# Variants of a minibinder against elongation factor P

The target was elongation factor P from the Terrabacteria group.

Target sequence: MINVTELRPGNYFTEAGEIYNVLDILLNKTAMRKMIAKLKVKNVRTGAITEQTYNSGYQIDRISISKHKMTYLYDSGDFLVFMNTETFEQVELSKESLTWELNFIVPNSEVEMAGYEGEIFGITLAPKVALKITECAPGVKGNTVQNATKDAIVETGLRVSVPLFIEEGEVIMVKTTDGSYDGRA

Starting binder sequence: GMEEKLEEAIERIRRKRAGYPVDVEKFEQTLSIMTQMMLKVQAKGDEKVFLKALPRFEEQMEKIIIRLANQ

Predicted complex (target, then binder):
């Protein structure tokens, strides 16, 4: 167990039977009485993002997460099947738990899988991924209209607003945090 | 060599698949992906890693066959 003030963004901890990923920590020194830690956390099982407040000195169980490089194999209906690239062990994750992530992966995509004490609780996407555009209006050379964009559909079905010069068949970089265009690949 | 051993494993996997009522398209796609993983291991030239991976590759493909047959 450690003092809660030792937590840093990216750390994981357990509390009341739940596993949390620290997204941010703010330490406030109030008057002369106590320092308070405000944590922005994500429950790894539910995906819920909440704020938790603790007095400094509160003891917390920081945990180490196992991380494994995985390859997405196929959609089995209710589940997506992944395989560890080193051991070839298969892991199934509920398709419903991965609706956001499906916008960024296709069969053969590499992802990182996080787990703790035998429980696998999700995949971690790279901050940006390369995705091929399957539909969009014909490209326009140059940027003749400031900040003009058009809708494109990428190979996963995700709709992405792209610059007018982008053409069907191009590979673009997409931010996995919000699905936005981040340049050509 | 490594290439010959991989080919023999793939042939055994295909023979096993033929005994099950599976979606052939999904099977072939999955086999292709997993074969590419083995080819990357082979290309790195680490025979110890390859020989350790090969029986796991075959075992996992057999599990996939059973799983696809139960859909």
């Amino acid at each position: 167990m450690i003092n809660v003030t030792e937590l840093r963004p990216g750390n994981y901890f357990t509390e009341a039977g739940e596993i949390y990923n620290v997204l941010d920590i703010l330490l406030n020194k109030t008057a002369m009485r106590k320092m308070i830690a405000k944590l922005k956390v994500k429950n790894v099982r539910t995906g819920a993002i909440t704020e938790q407040t603790y007095n400094s000195g509160y003891q917390i169980d920081r945990i180490s997460i196992s991380k494994h490089k995985m390859t997405y194999l196929y959609d089995s209906g209710d589940f997506l099947v992944f395989m560890n690239t080193e051991t070839f062990e298969q892991v199934e994750l509920s398709k419903e738990s991965l609706t956001w992530e499906l916008n960024f992966i296709v069969p053969n995509s590499e992802v990182e899988m996080a787990g703790y004490e035998g429980e696998i609780f999700g995949i971690t996407l790279a901050p940006k991924v390369a995705l091929k555009i399957t539909e969009c209006a014909p490209g326009v050379k140059g940027n003749t209209v400031q900040n003009a964009t058009k809708d494109a559909i990428v190979e996963t079905g995700l709709r992405v607003s792209v610059p007018l010069f982008i053409e069907e068949g191009e590979v673009i970089m997409v931010k996995t945090t919000d699905g936005s265009y981040d340049g050509r690949a | 060599g490594m290439e010959e051993k991989l080919e023999e494993a793939i042939e055994r996997i295909r023979r096993k698949r033929a005994g099950y009522p599976v979606d052939v398209e999904k099977f072939e796609q999955t086999l292709s992906i997993m074969t590419q993983m083995m080819l990357k291991v082979q290309a790195k030239g680490d025979e110890k890693v390859f020989l350790k991976a090969l029986p796991r590759f075959e075992e996992q493909m057999e599990k996939i066959i059973i799983r696809l047959a139960n859909q």

All structures and binding outcomes here were predicted by computation, and none was measured in an experiment.

## Variant 1: leucine 68 to methionine

Leu68, in the binder's third helix, rested against target Tyr74. With methionine there, the variant ranked better than the start and became the best design so far. Met68 met the same tyrosine, and its flexible side chain may have fitted the ring more comfortably.

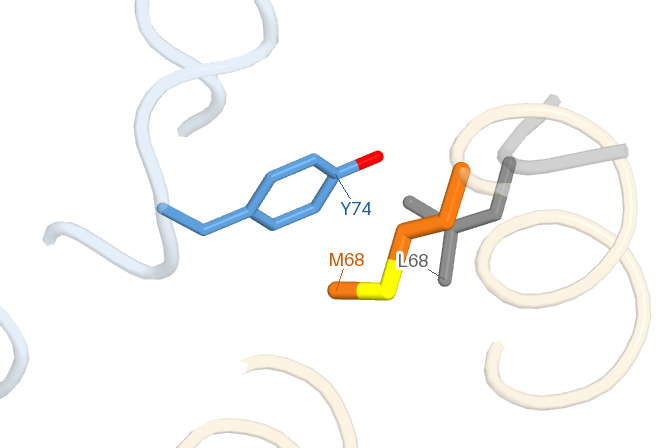
Leucine 68 to methionine beside target Tyr74, with the old side chain gray, the new one orange and the target residue blue. Dashes in these pictures mark polar contacts in a single prediction; the description keeps to bonds found in a majority of the models.

## Variant 2: glutamine 29 to isoleucine, isoleucine 33 to serine

In the binder's second helix, Gln29 touched target Pro107, and Ile33 lay against target Leu73, Pro107 and Asn108. The pair ranked far worse than the best design so far and was dropped. No reliable bound arrangement emerged. Small, polar serine plausibly left a hydrophobic patch uncovered, although neither edit was tested alone.

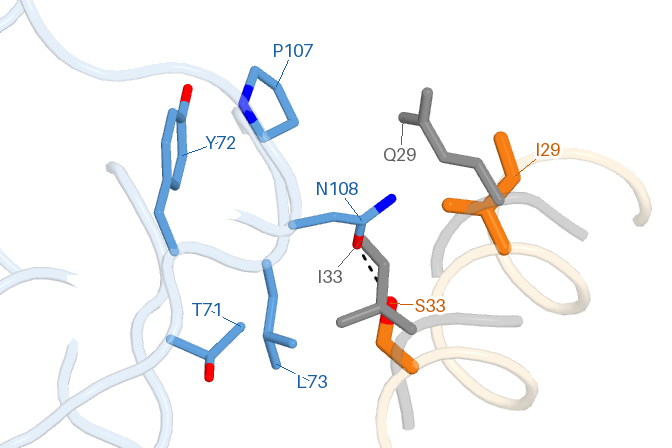
Isoleucine 33 to serine and glutamine 29 to isoleucine near target Leu73, Pro107 and Asn108.

## Variant 3: lysine 26 to glutamate, arginine 67 to isoleucine

Binder Lys26, in helix 2, touched target Tyr74 and hydrogen-bonded to the Asp75 backbone. Binder Arg67, in helix 3, hydrogen-bonded to target Gln90 and formed a salt bridge with Glu92. Predicted binding was worse, and both edits were discarded. Glu26 only grazed target Tyr74, while Ile67 settled against it. Losing the polar interactions at either site could explain the decline.

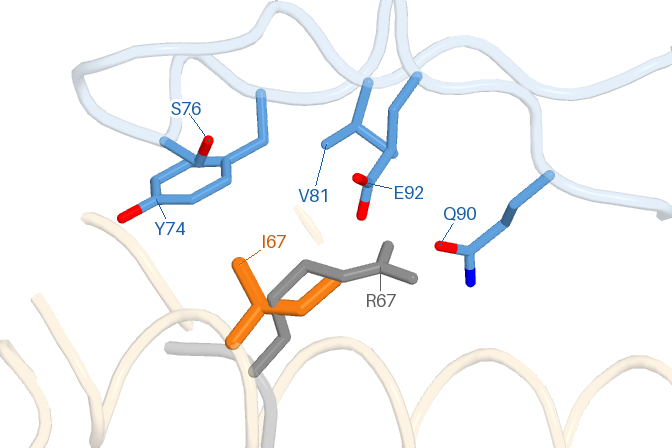
Arginine 67 to isoleucine near target Tyr74, Gln90 and Glu92.

## Variant 4: isoleucine 33 to leucine, glutamine 60 to histidine

Binder Ile33 covered target Leu73, Pro107 and Asn108. Binder Gln60, in helix 3, touched target Met83, Phe88 and Gln90, hydrogen-bonding to the last. This variant ranked far worse and was set aside. It could not be placed confidently on the target, so no contacts showed whether leucine's different branching or histidine's rigid ring was responsible.

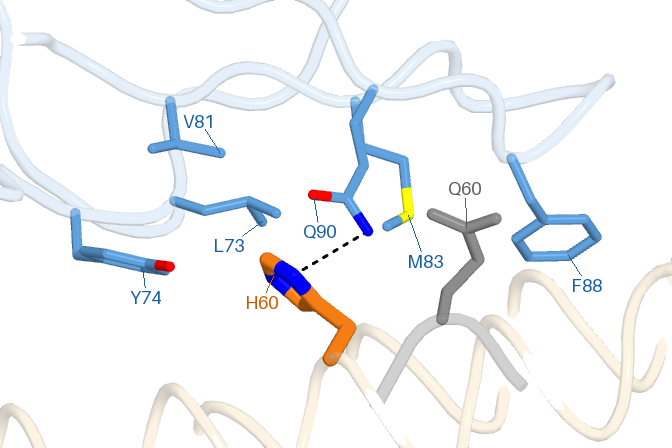
Glutamine 60 to histidine near target Met83, Phe88 and Gln90.

## Variant 5: glutamine 71 to asparagine

Gln71, in the binder's terminal loop, touched target Ser76 and hydrogen-bonded to its backbone. The ranking was essentially unchanged, so glutamine stayed. The shorter Asn71 scarcely reached that serine, suggesting that the hydrogen bond contributed little.

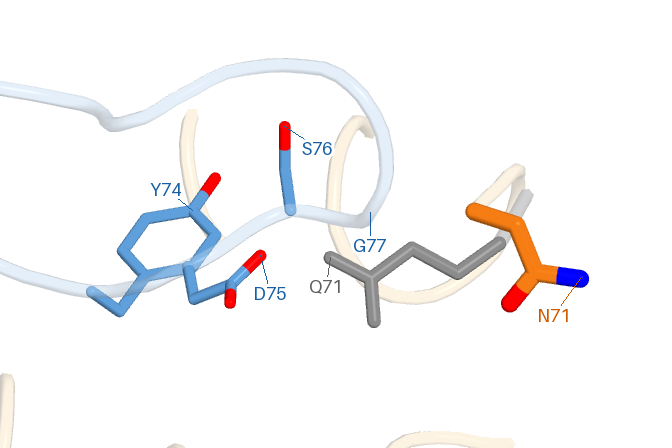
Glutamine 71 to asparagine near target Asp75 and Ser76.

## Variant 6: arginine 56 to methionine, glutamine 60 to glutamate

In binder helix 3, Arg56 brushed target Thr87 and Phe88, while Gln60 engaged target Met83, Phe88 and Gln90. The variant was predicted to bind worse and was not kept. Met56 leaned on target Thr87. Glu60 retained target Phe88 and the hydrogen bonds to Gln90, but no longer packed against Met83 or Gln90. A charge beside hydrophobic residues may have been costly, though the edits were not separated.

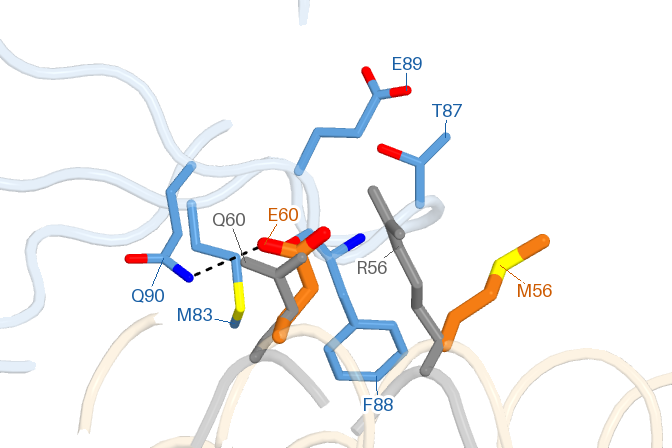
Glutamine 60 to glutamate and arginine 56 to methionine near target Thr87, Phe88 and Gln90.

## Variant 7: isoleucine 33 to tyrosine

Binder Ile33, seated on target Leu73, Pro107 and Asn108, was changed alone. Tyrosine ranked far worse and was rejected. The prediction gave no dependable complex, possibly because the large ring could not fit the space that isoleucine had occupied.

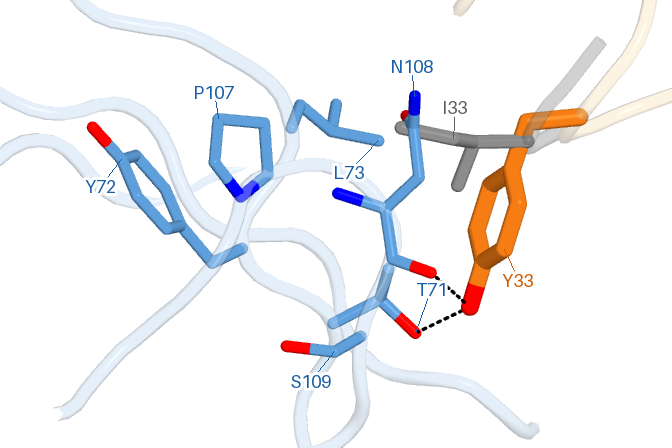
Isoleucine 33 to tyrosine near target Leu73, Pro107 and Asn108.

## Variant 8: lysine 26 to alanine, lysine 63 to arginine

Binder Lys26 contacted target Tyr74 and the Asp75 backbone, whereas binder Lys63, in helix 3, hardly reached target Gln90. Together the edits ranked worse, and neither was retained. Ala26 made no lasting contact, and Arg63 remained marginal. The loss at position 26 seemed the likelier cause.

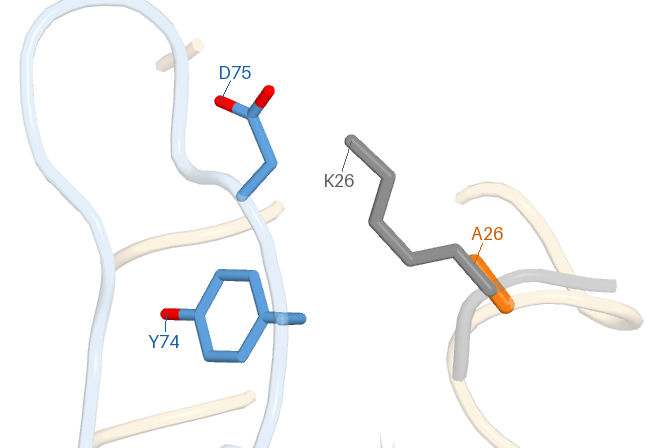
Lysine 26 to alanine near target Tyr74 and Asp75.

## Variant 9: lysine 26 to valine, methionine 68 to lysine

Binder Lys26 and Met68 both touched target Tyr74, with the lysine also bonding to the target's Asp75 backbone. A worse ranking left the best design so far in place. Both new residues still met the tyrosine, but that hydrogen bond disappeared. Among other shifts, binder Met34 lost target Leu73 and binder Arg56 gained target Thr87. Valine may have been too short to compensate, or Lys68 too polar for its site.

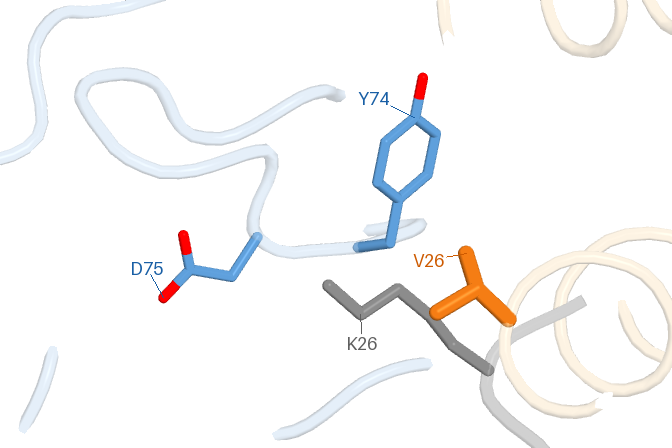
Lysine 26 to valine near target Tyr74 and Asp75.

## Variant 10: threonine 30 to phenylalanine

Thr30, in binder helix 2, sat against target Leu73. The phenylalanine variant was predicted to bind far worse, so threonine remained. No trustworthy binding geometry was found. A bulky ring probably kept the helix from approaching the target's strand.

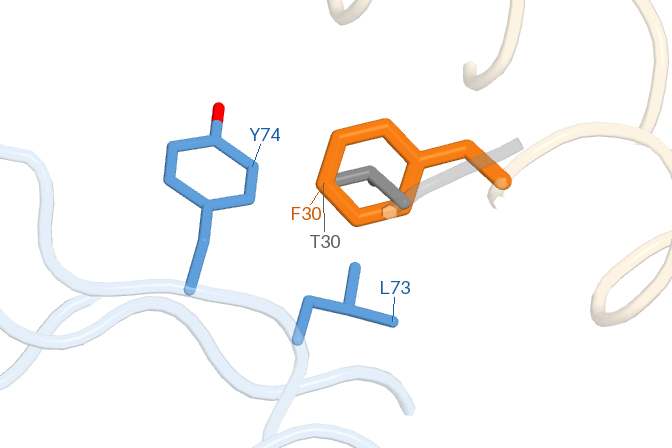
Threonine 30 to phenylalanine near target Leu73 and Tyr74.

## Variant 11: lysine 26 to leucine, glutamine 36 to asparagine

Binder Lys26 contacted target Tyr74 and the Asp75 backbone, while Gln36, on the same binder helix, grazed target Asn108. This pair ranked better and became the best design so far, with Met68 retained. Leu26 lay against the tyrosine without the hydrogen bond, and Asn36 had no persistent contact. Leucine may have covered the ring better than the shorter alanine or valine, but its contribution was not isolated.

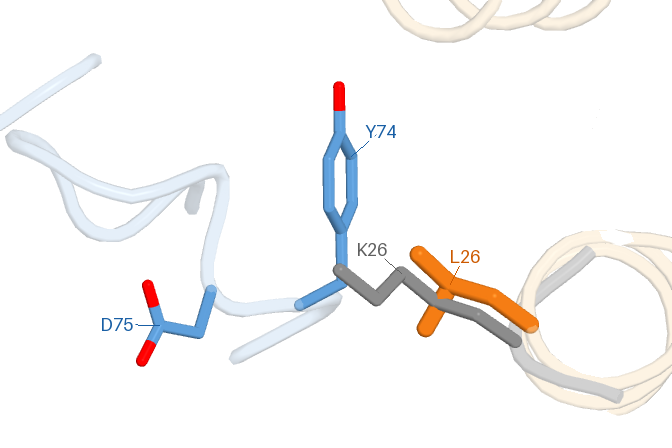
Lysine 26 to leucine near target Tyr74 and Asp75.

## Variant 12: methionine 2 to arginine

Met2, in the binder's first helix, had no stable contact with the target. The variant ranked about the same and was not adopted. Arg2 made none either, consistent with a position outside the interface.

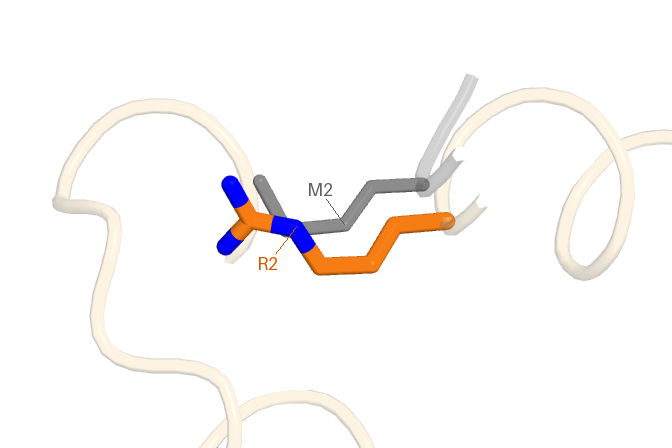
Methionine 2 to arginine, with no target residue close enough to draw.

## Variant 13: methionine 34 to valine, arginine 67 to lysine

Met34, in binder helix 2, touched target Leu73 and Met83. Binder Arg67 bonded to target Gln90 and paired with Glu92. The result was predicted to bind better, and both edits entered the best design so far. Val34 kept both contacts and added target Phe88, while Lys67 kept only the salt bridge. Binder Thr30 gained packing against target Leu73, and binder Gln60 lost packing against target Gln90. Compact valine may have let the helix sit closer, though either edit could have helped.

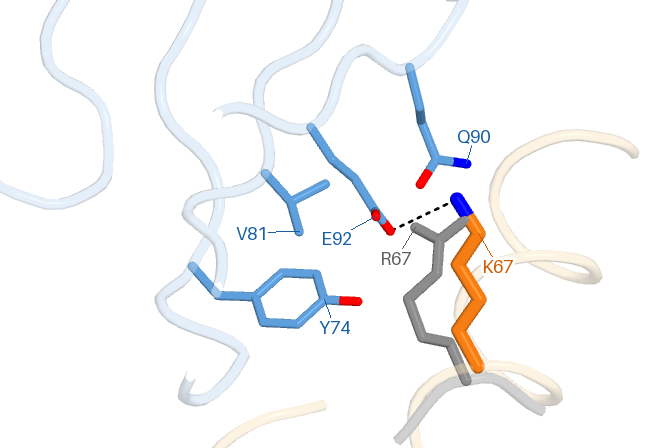
Arginine 67 to lysine near target Gln90 and Glu92.

## Variant 14: glutamine 42 to methionine, methionine 68 to leucine

Gln42, in binder helix 2, had no regular target partner, and binder Met68 touched target Tyr74. The ranking hardly moved, and neither edit was carried forward. Met42 stayed unengaged and Leu68 met the tyrosine, while binder Leu26 lost it. Methionine's earlier advantage at position 68 may have depended on its surroundings, or its loss was offset here. The contacts did not settle this.

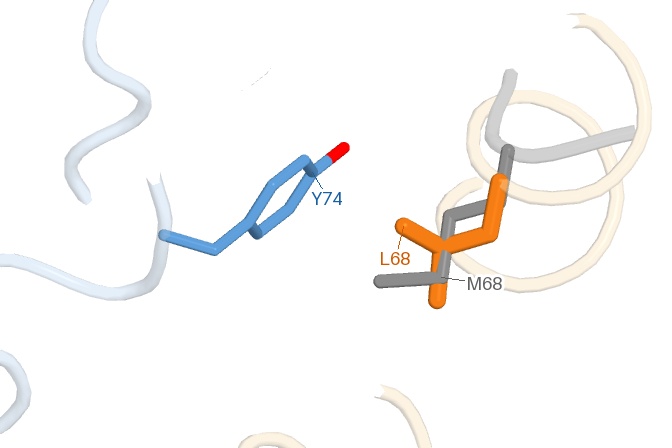
Methionine 68 to leucine beside target Tyr74.

## Variant 15: isoleucine 33 to threonine, isoleucine 64 to glutamate

Binder Ile33 covered target Leu73, Pro107 and Asn108, and Ile64, in binder helix 3, touched target Gln90. The combination ranked far worse and was dropped. Thr33 held only target Asn108, now with a hydrogen bond, while Glu64 touched and hydrogen-bonded to target Tyr74 and Gln90. The new bonds apparently could not repay the lost hydrophobic packing or the cost of taking polar groups out of water.

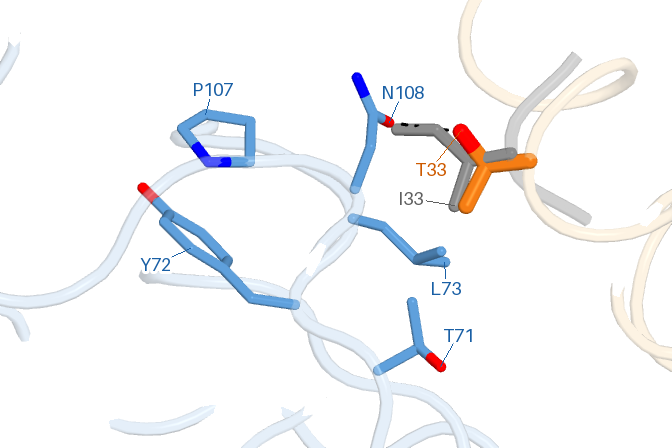
Isoleucine 33 to threonine near target Leu73, Pro107 and Asn108.

## Variant 16: isoleucine 33 to glutamine, methionine 38 to threonine

In binder helix 2, Ile33 met target Leu73, Pro107 and Asn108, and Met38 met target Phe88. Predicted binding was far worse, so both original residues stayed. Gln33 hydrogen-bonded to target Asn108 and the Tyr72 backbone and still touched Leu73, but lost Pro107. Thr38 kept its contact. Binder Thr30 lost target Leu73, and binder Lys40 lost its salt bridge to target Glu110. A polar residue at position 33 again seemed unsuitable, though Thr38 may have contributed.

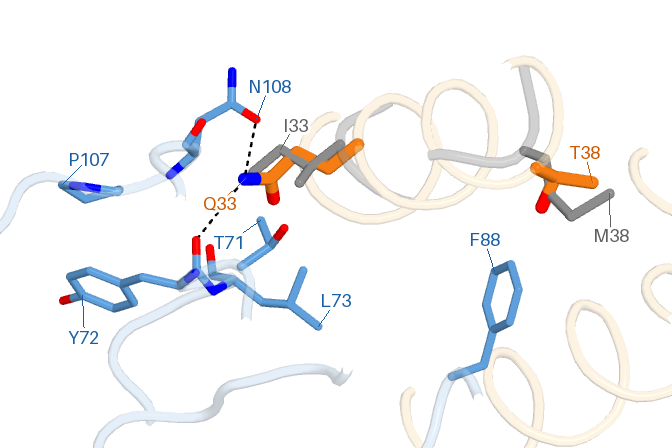
Isoleucine 33 to glutamine and methionine 38 to threonine near target Tyr72, Leu73, Phe88 and Asn108.

## Variant 17: valine 34 to phenylalanine, lysine 40 to tyrosine

Binder Val34 touched target Leu73, Met83 and Phe88, while Lys40, on the same binder helix, paired with target Glu110. The variant ranked far worse and was discarded. Phe34 retained valine's partners, Tyr40 made no lasting contact, and binder Gln60 shifted from target Met83 toward Glu89. Crowding at position 34, the missing salt bridge or both could have been responsible.

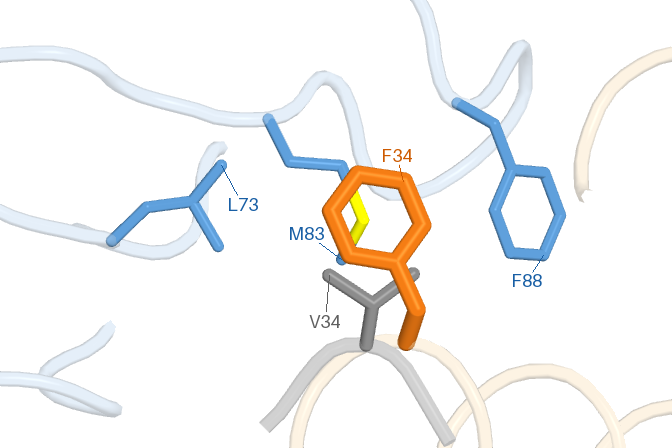
Valine 34 to phenylalanine near target Leu73, Met83 and Phe88.

## The final design

Variant 13 was the best overall. It carried lysine 26 to leucine, methionine 34 to valine, glutamine 36 to asparagine, arginine 67 to lysine and leucine 68 to methionine. It ranked far better than the start, and its interface was predicted with confidence.

Final binder sequence: GMEEKLEEAIERIRRKRAGYPVDVELFEQTLSIVTNMMLKVQAKGDEKVFLKALPRFEEQMEKIIIKMANQ

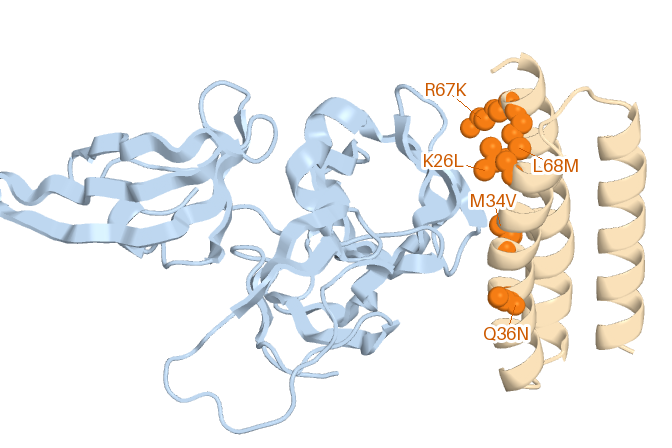
The final complex, with the target pale blue, the binder pale orange and side chains that differ from the start as orange spheres.

## What the predictions favored

The predictions favored a closely fitted, mostly hydrophobic face on binder helix 2. Ile33 suited target Leu73, Pro107 and Asn108, and every variant that replaced it ranked far worse, although only tyrosine was tested alone. Compact side chains suited binder positions 30 and 34, with threonine against target Leu73 and valine against target Leu73, Met83 and Phe88.

The target's aromatic rings took nonpolar partners: binder Met37, Met38 and Phe57 around target Phe88, and binder Leu26 and Met68 on target Tyr74. Neutral binder Gln60 and Ile64 met target Gln90, while binder Lys40 and Lys67 supplied positive charges for target Glu110 and Glu92, respectively.

The clearest things to avoid were aromatic rings at binder positions 30 and 33. Paired edits also argued, less directly, against a ring at 34, polar residues at 33, negative charges at 60 or 64, and removing either salt bridge. Extra hydrogen bonds did not rescue predicted binding when hydrophobic packing was lost.